Designing an antibody against alkylmercury lyase

This site on an actinomycete alkylmercury lyase posed a mixed chemical problem. Its loops exposed small hydrophobic side chains alongside polar backbone groups, while a neighboring helix carried both positive and negative charge. Every structure and outcome here was computed rather than measured, with effects on binding predicted by scoring modelled interfaces.

Target sequence: MRIEILTIDGCPNGSAAERAVRHALSELGLETEPAVRVIRTPAEAAATAFAGSPTVLVDGVDAVPGSAPIQDLACRVYRTADGPSGHPSAEMLVPALRAALGS

Starting antibody Fv: VH: QVQLQQSGPRLVRPSQTLSLTCAISGDSVDSEGDSWSWIRQSPSRGLEWLGRTSYDGKWKNEYAVSVKSRITVNPDTSRNQFTLQLNSVTPEDTALYYCARTDDDKAGGTLGYWGQGTLVTVSS VL: QSALTQPASVSGSPGQSITISCTGTSSDVGIRDTATWYQQHPDKAPKVLLYYVSYRASGVSSRFSGSKSGNTASLTISGLQAEDQADYHCSSWKYKEPLVFGGGTKLTVL

Folding the sequences together gives this model.
């Protein structure tokens, strides 16, 4: 299982996304180390499933469905149980992490 | 509650450096997820974001293109404050200056807390 | 000149609804839901009304609502009241300039 956190300069929520990923991994008893990757060009964004900063990829697939990939370097808004946020919640990440385990 | 209190001179001569201080209470300047901004307001330009500083394991500064060559924003954790330095000022830098904090991680850059404002005049 | 375009002024009578527009581009207002609205009374700092296009800040009346269509965010004030007379500013995220503002709109309540 490979976990990537795609960020851009100017969006403040990269660290909060990393904390959410680590929380979700801990809840599942996983010790996978997420990698943070800074996207700097539209070509880099287009080469991934980037859907705005931050995007969490599990094995190259966006962990939080509902947003289309974009080439523009932009911040992302997530609809969480606690309202709108600049990063996903741990609860939103758990389904993608479970699916990657092959359960 | 978070409060931002500004201080600094109200008159600056052309070619000098404009320096303002924003003291923070109810929060820490190095609190992760927050960013600390300077904004100015003038009749001709409206509201204009100038720059910010934030801490996310290390300090990061971002500056508006229009002032990037002349601006510095410095955090001071020991005094729990942050400062604006704007070098080589001209009369076009005359404005009402505000400091502000991003409301929280969820706001994504929304300025939820503002200082009281400091009217700075740049004149001979 | 402002990065985002707002009308310079809008007027309405008590009890009416009014809408203030904020037009940007596909790389700011249009790309994601980052539009924010501020209210500013004379001699006071701006106060957040709405963020993420349509979410009201704590303590903001439900008379204030927001929407977005394409590259234009809109603030609607229903049941207009005298205390709504103020300046209204929109802002949006933009790459490398994470906060860009509109020129502001003066609302007059007649």
């Amino acid at each position: 299982m490979r976990i990537e956190i795609l960020t851009i300069d100017g969006c403040p929520n990269g660290s909060a996304a990393e904390r959410a990923v680590r929380h979700a991994l801990s809840e599942l008893g996983l010790e996978t180390e997420p990698a943070v990757r800074v996207i700097r060009t539209p070509a880099e964004a287009a080469a991934t499933a980037f859907a705005g900063s931050p995007t969490v990829l599990v094995d190259g697939v966006d962990a939080v469905p509902g947003s289309a990939p974009i080439q523009d370097l932009a911040c992302r808004v997530y609809r969480t149980a606690d309202g709108p946020s600049g990063h996903p919640s741990a609860e939103m990440l758990v389904p993608a992490l479970r699916a990657a385990l092959g359960s | 509650q978070v409060q931002l209190q500004q201080s600094g001179p109200r008159l600056v001569r052309p070619s000098q450096t404009l320096s303002l201080t924003c003291a923070i209470s109810g929060d820490s300047v190095d609190s992760e997820g927050d960013s600390w901004s300077w904004i100015r307001q003038s009749p001709s330009r409206g509201l204009e974001w100038l720059g910010r500083t934030s801490y996310d394991g290390k300090w990061k500064n971002e500056y508006a293109v229009s002032v990037k060559s002349r601006i510095t924003v410095n955090p001071d954790t020991s005094r729990n404050q942050f400062t604006l330095q704007l070098n080589s000022v001209t009369p076009e830098d005359t404005a009402l200056y505000y400091c502000a904090r991003t409301d929280d991680d969820k706001a994504g850059g929304t300025l939820g807390y503002w200082g009281q404002g400091t009217l700075v005049t740049v004149s001979s | 000149q402002s990065a985002l375009t707002q009308p310079a002024s809008v007027s309405g009578s008590p009890g009416q609804s009014i809408t203030i527009s904020c037009t940007g581009t596909s790389s700011d207002v249009g790309i994601r839901d980052t539009a924010t609205w501020y209210q500013q009374h004379p001699d006071k700092a701006p106060k957040v009304l709405l963020y993420y296009v349509s979410y009201r800040a704590s303590g903001v009346s439900s008379r204030f609502s927001g929407s977005k269509s394409g590259n234009t965010a809109s603030l609607t004030i229903s049941g207009l009241q005298a205390e709504d007379q103020a300046d209204y500013h929109c802002s949006s995220w933009k790459y490398k300039e994470p906060l860009v503002f509109g020129g502001g709109t003066k609302l007059t309540v007649l």

H: and L: mark the antibody's heavy and light chains, each numbered sequentially, and unprefixed residues belong to the target. Initially, L:W93 and L:Y95 lay against I8 and its surroundings, while L:Y51, L:Y52 and L:Y55 gathered around P84. Each round mutated the reference, meaning the best design so far.

Round 1 combined H:D104->Q in CDR-H3 with L:I31->F and L:T34->Y in CDR-L1, and was predicted to bind worse. L:I31 had rested against D72 and A74, while the other two had no stable partner. The mutant could not be placed reliably, leaving the cause unclear, and was dropped.

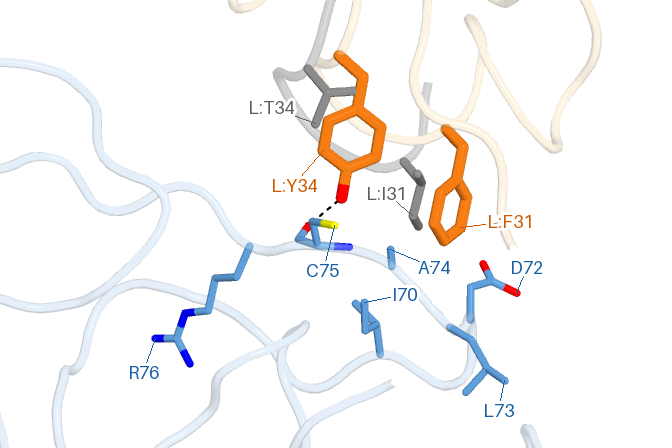
L:I31->F and L:T34->Y near D72, A74, C75 and R76, with old side chains gray, new ones orange and target residues blue. Here and below, any dashes link polar atoms that lie close in one sampled model; only those that persist from model to model count as bonds in the text.

Round 2 tried L:Y55->E in CDR-L2, which the calculation disfavored. No dependable pose emerged, but the tyrosine had covered P84, and a carboxylate was probably a poor match for that nonpolar ring.

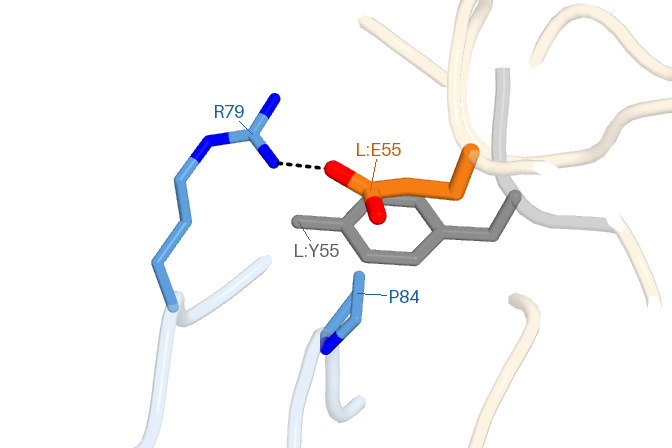
L:Y55->E beside R79 and P84.

In round 3, H:D105->Q weakened the modelled interaction. This CDR-H3 aspartate had only grazed N13, A16, G86 and H87, and the mutant's placement was uncertain, so the contacts offered no explanation. The starting design remained the reference.

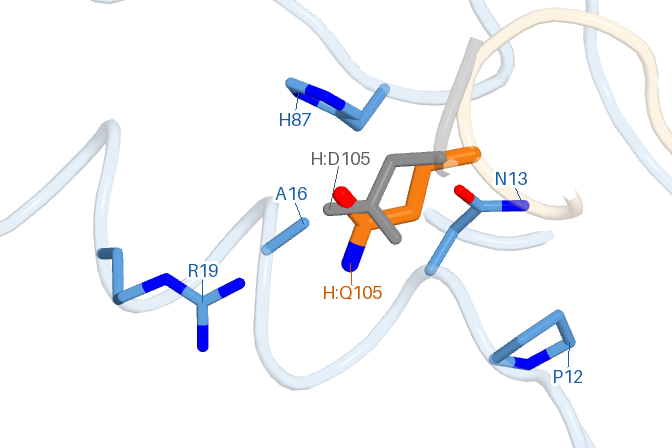
H:D105->Q with N13, A16, R19 and H87.

Round 4 brought together L:R32->S, L:T34->Y and L:W93->F, and the modelled interaction got stronger. Unlike the threonine, L:Y34 reached P12, C75 and V77 and hydrogen-bonded to the R76 backbone. L:S32 gave up the arginine's contacts with A51, I70 and C75. In CDR-L3, the smaller L:F93 sat against G10, C11 and C75 without the tryptophan's hydrogen bond to the G10 backbone. Nearby, L:P98 met G10 and L:I31 left D72 and A74.

The new tyrosine plausibly outweighed the losses, but it had also appeared in round 1 and could not be credited alone. All three mutations were carried forward.

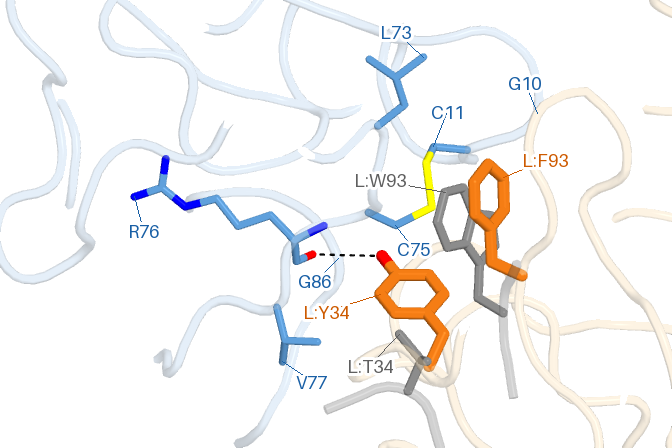
L:W93->F and L:T34->Y among G10, C11, C75, R76 and V77.

Round 5, L:F93->H, was predicted to be deleterious. Histidine held on to C75 but lost G10 and C11, suggesting that a smaller, more polar ring covered this patch less well. Phenylalanine stayed.

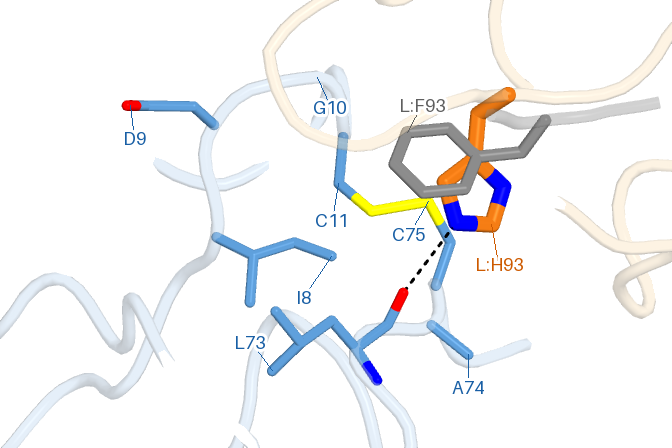
L:F93->H near G10, C11 and C75.

Round 6, L:Y52->F in CDR-L2, was predicted to be beneficial and entered the reference. The ring still lay against V77, P84 and S85, although the hydrogen bond to the G86 backbone disappeared. That bond may not have repaid the cost of stripping water from the hydroxyl.

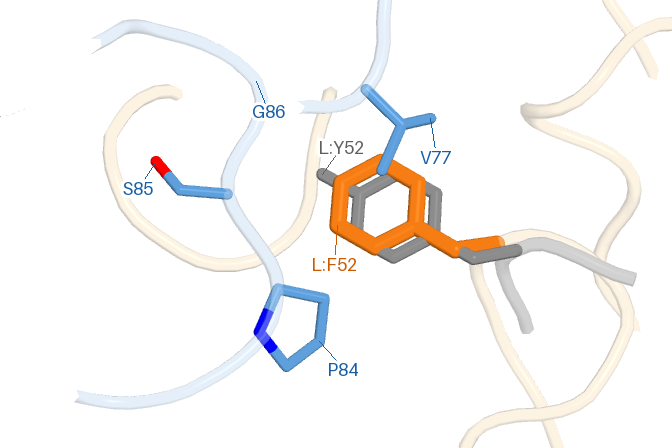
L:Y52->F with V77, P84, S85 and G86.

Round 7 introduced H:D56->K, L:Y34->F and L:Y55->V, making the design far less likely to bind, by the model. No trustworthy pose was found. In the reference, H:D56 in CDR-H2 hydrogen-bonded to S15, L:Y34 bonded to N13 and the R76 backbone, and L:Y55 covered P84. Reversing the charge, deleting the hydroxyl or losing the ring could each have hurt, and none was kept.

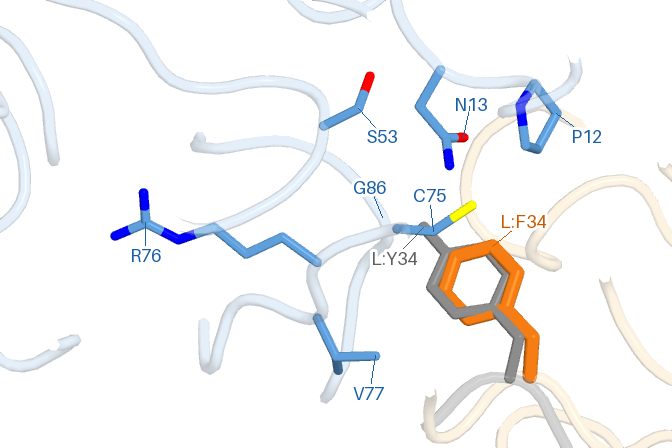
L:Y34->F amid P12, N13, C75, R76 and V77.

Round 8 tested H:E32->K, H:D105->H and L:Y55->I, a set disfavored by the calculation and discarded. By now both H:E32 in CDR-H1 and H:D105 formed salt bridges with R19, and the mutations removed them. The lysine found no lasting partner, although the histidine bonded to N13 and leaned on H87. L:I55 merely brushed R79 and P84. Lost charge pairing was a likely contributor.

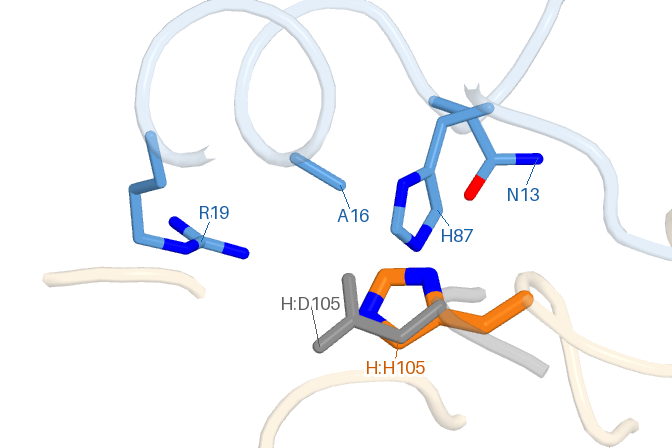
H:D105->H with N13, A16, R19 and H87.

With the framework mutation L:Y51->L, round 9 was predicted to bind worse. The tyrosine had only skimmed P84, and leucine made no consistent contact. However, the H:E32 bridge to R19 and the L:Y95 contact with I8 also vanished, so the tyrosine may have helped set the antibody's orientation. It was retained.

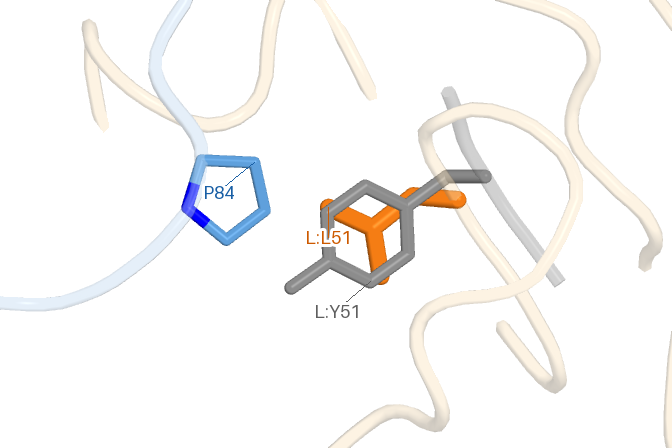
L:Y51->L beside P84.

Round 10 combined H:E32->Y, H:D105->H and L:Y95->R, and the modelled interaction got weaker. H:Y32 lay against R19 and H:H105 against A16 and H87, but neither replaced the salt bridges. In CDR-L3, L:R95 traded packing against I8 and L73 for glancing contacts. Both ionic and hydrophobic losses may have mattered, and the reference stood.

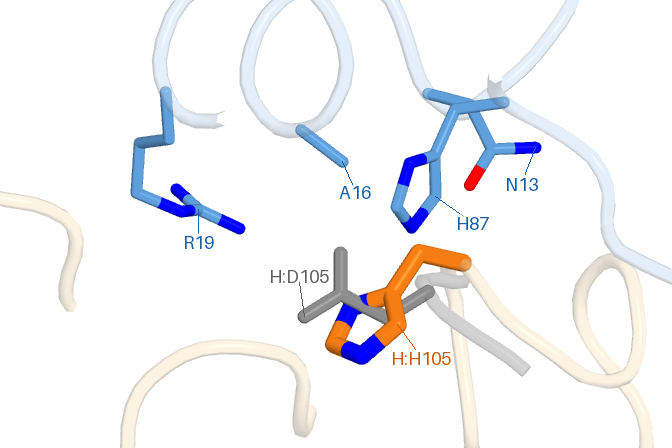
H:D105->H near N13, A16, R19 and H87.

Round 11 made H:D105->A, L:F52->M and L:Y55->V, which together were predicted to be strongly deleterious and were set aside. The model could not settle on a pose. The set removed an acid facing R19 and rings that had covered P84, though their shares of the loss could not be separated.

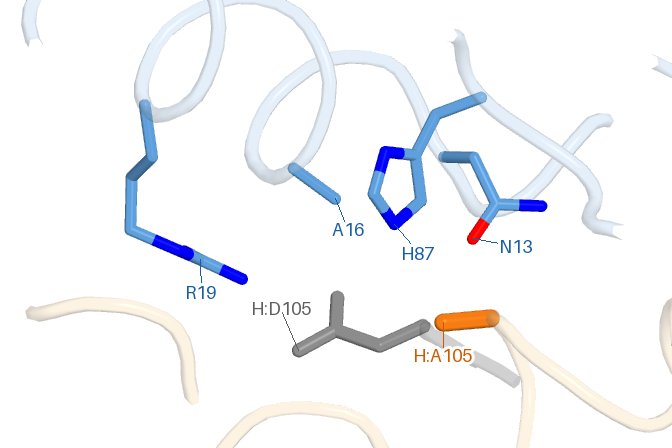
H:D105->A with N13, A16, R19 and H87.

Round 12 tried H:D105->E alone, and the calculation favored it. Glutamate preserved the R19 salt bridge and the backbone bond to S85, added packing against A16 and H87, and bonded to H87 and the G86 backbone. The extra methylene apparently improved the fit without sacrificing charge, even though L:Y34 lost its bond to N13. This became the reference.

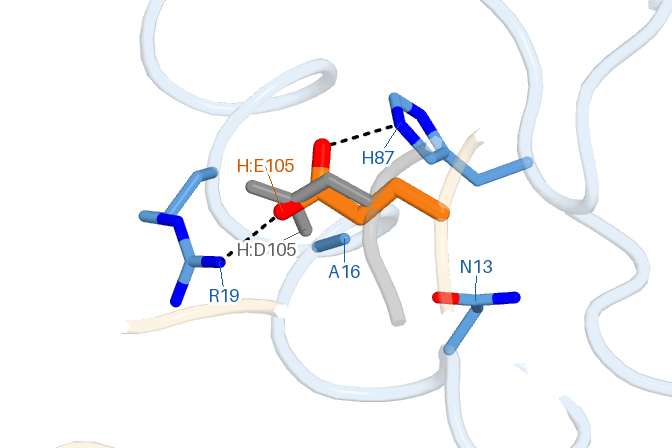
H:D105->E among N13, A16, R19 and H87.

In round 13, H:A107->N in CDR-H3 left the design less likely to bind, by the model. Neither residue engaged the target steadily, but H:E105 lost its hydrogen bond to H87. The larger side chain perhaps disturbed the loop, and alanine stayed.

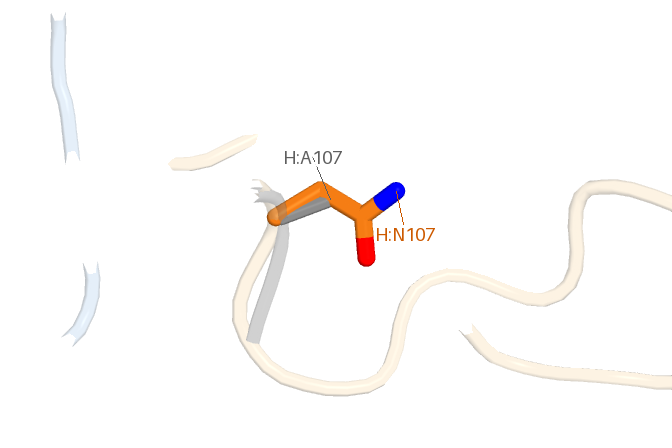
H:A107->N, with no target residue close enough to draw.

Round 14, H:R52->N in CDR-H2, was predicted to bind worse and was not kept. Arginine had lightly touched G10 and P12, whereas asparagine held neither. L:Y34 regained its N13 bond, but L:Y95 lost I8 and L:P98 lost G10, suggesting a wider shift of the interface.

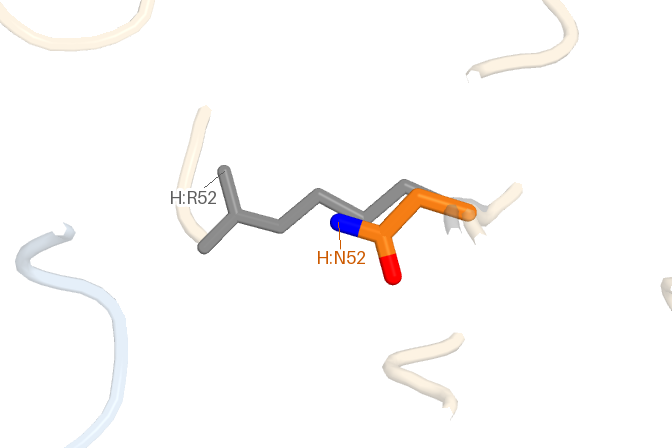
H:R52->N, with the old binder laid onto the new pose and no target residue near enough to draw.

Round 15 joined the reversion H:E105->D to H:G109->D and L:K94->A, and the modelled interaction got stronger. H:D105 had none of the glutamate's steady contacts, and H:D104 left P12 and N13. Instead, H:D109 met P12, while H:K106 lay against S85 and paired backbone to backbone with G86. Neither L:K94 nor its replacement engaged the target, but L:I31 regained D72 and L:F93 lost A74. CDR-H3 seemed to have rearranged, with no single mutation identifiable as the cause. All three were kept.

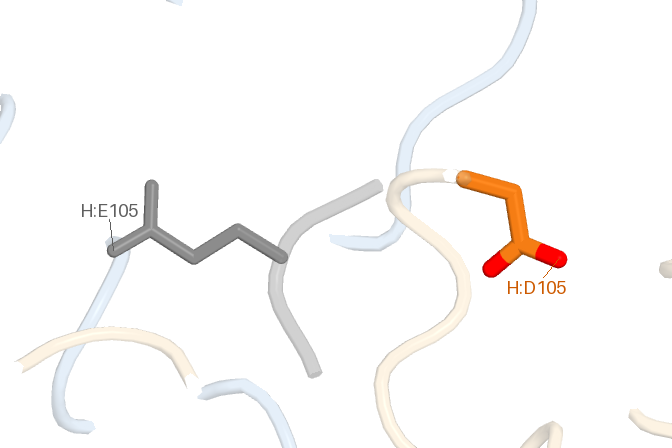
H:E105->D, with the old binder laid onto the new pose and no target residue within drawing range.

The round 15 design was the best overall, with a confidently modelled interface and far better predicted binding than the start. It carried H:G109->D, L:R32->S, L:T34->Y, L:Y52->F, L:W93->F and L:K94->A.

Final sequence: VH: QVQLQQSGPRLVRPSQTLSLTCAISGDSVDSEGDSWSWIRQSPSRGLEWLGRTSYDGKWKNEYAVSVKSRITVNPDTSRNQFTLQLNSVTPEDTALYYCARTDDDKAGDTLGYWGQGTLVTVSS VL: QSALTQPASVSGSPGQSITISCTGTSSDVGISDYATWYQQHPDKAPKVLLYFVSYRASGVSSRFSGSKSGNTASLTISGLQAEDQADYHCSSFAYKEPLVFGGGTKLTVL

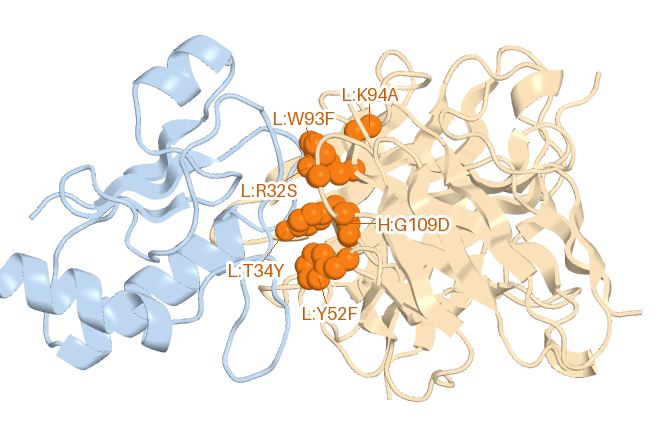
The whole final complex, with the target pale blue, the binder pale orange and side chains that differ from the start as orange spheres.

The predictions favored an aromatic light-chain surface over the target's loops. That meant L:F93 against G10, C11 and C75, L:Y95 against I8 and L73, and L:Y51, L:F52 and L:Y55 around P84. L:Y34, although never tested alone, supplied both a ring for P12, C75 and V77 and hydrogen bonds to N13 and the R76 backbone.

From the heavy chain, they favored polar partners: an acid at H:E32 for R19, a hydrogen-bonding group at H:D56 for S15, and the long H:R52 for the G10 backbone. CDR-H3 did best with a small H:A107 and an acid at H:105, although that acid's direct contacts depended on the surrounding sequence. The changes to avoid, by the model, were replacing the rings around P84 with charged or aliphatic side chains, setting histidine against the cysteine patch, and removing the acids near R19.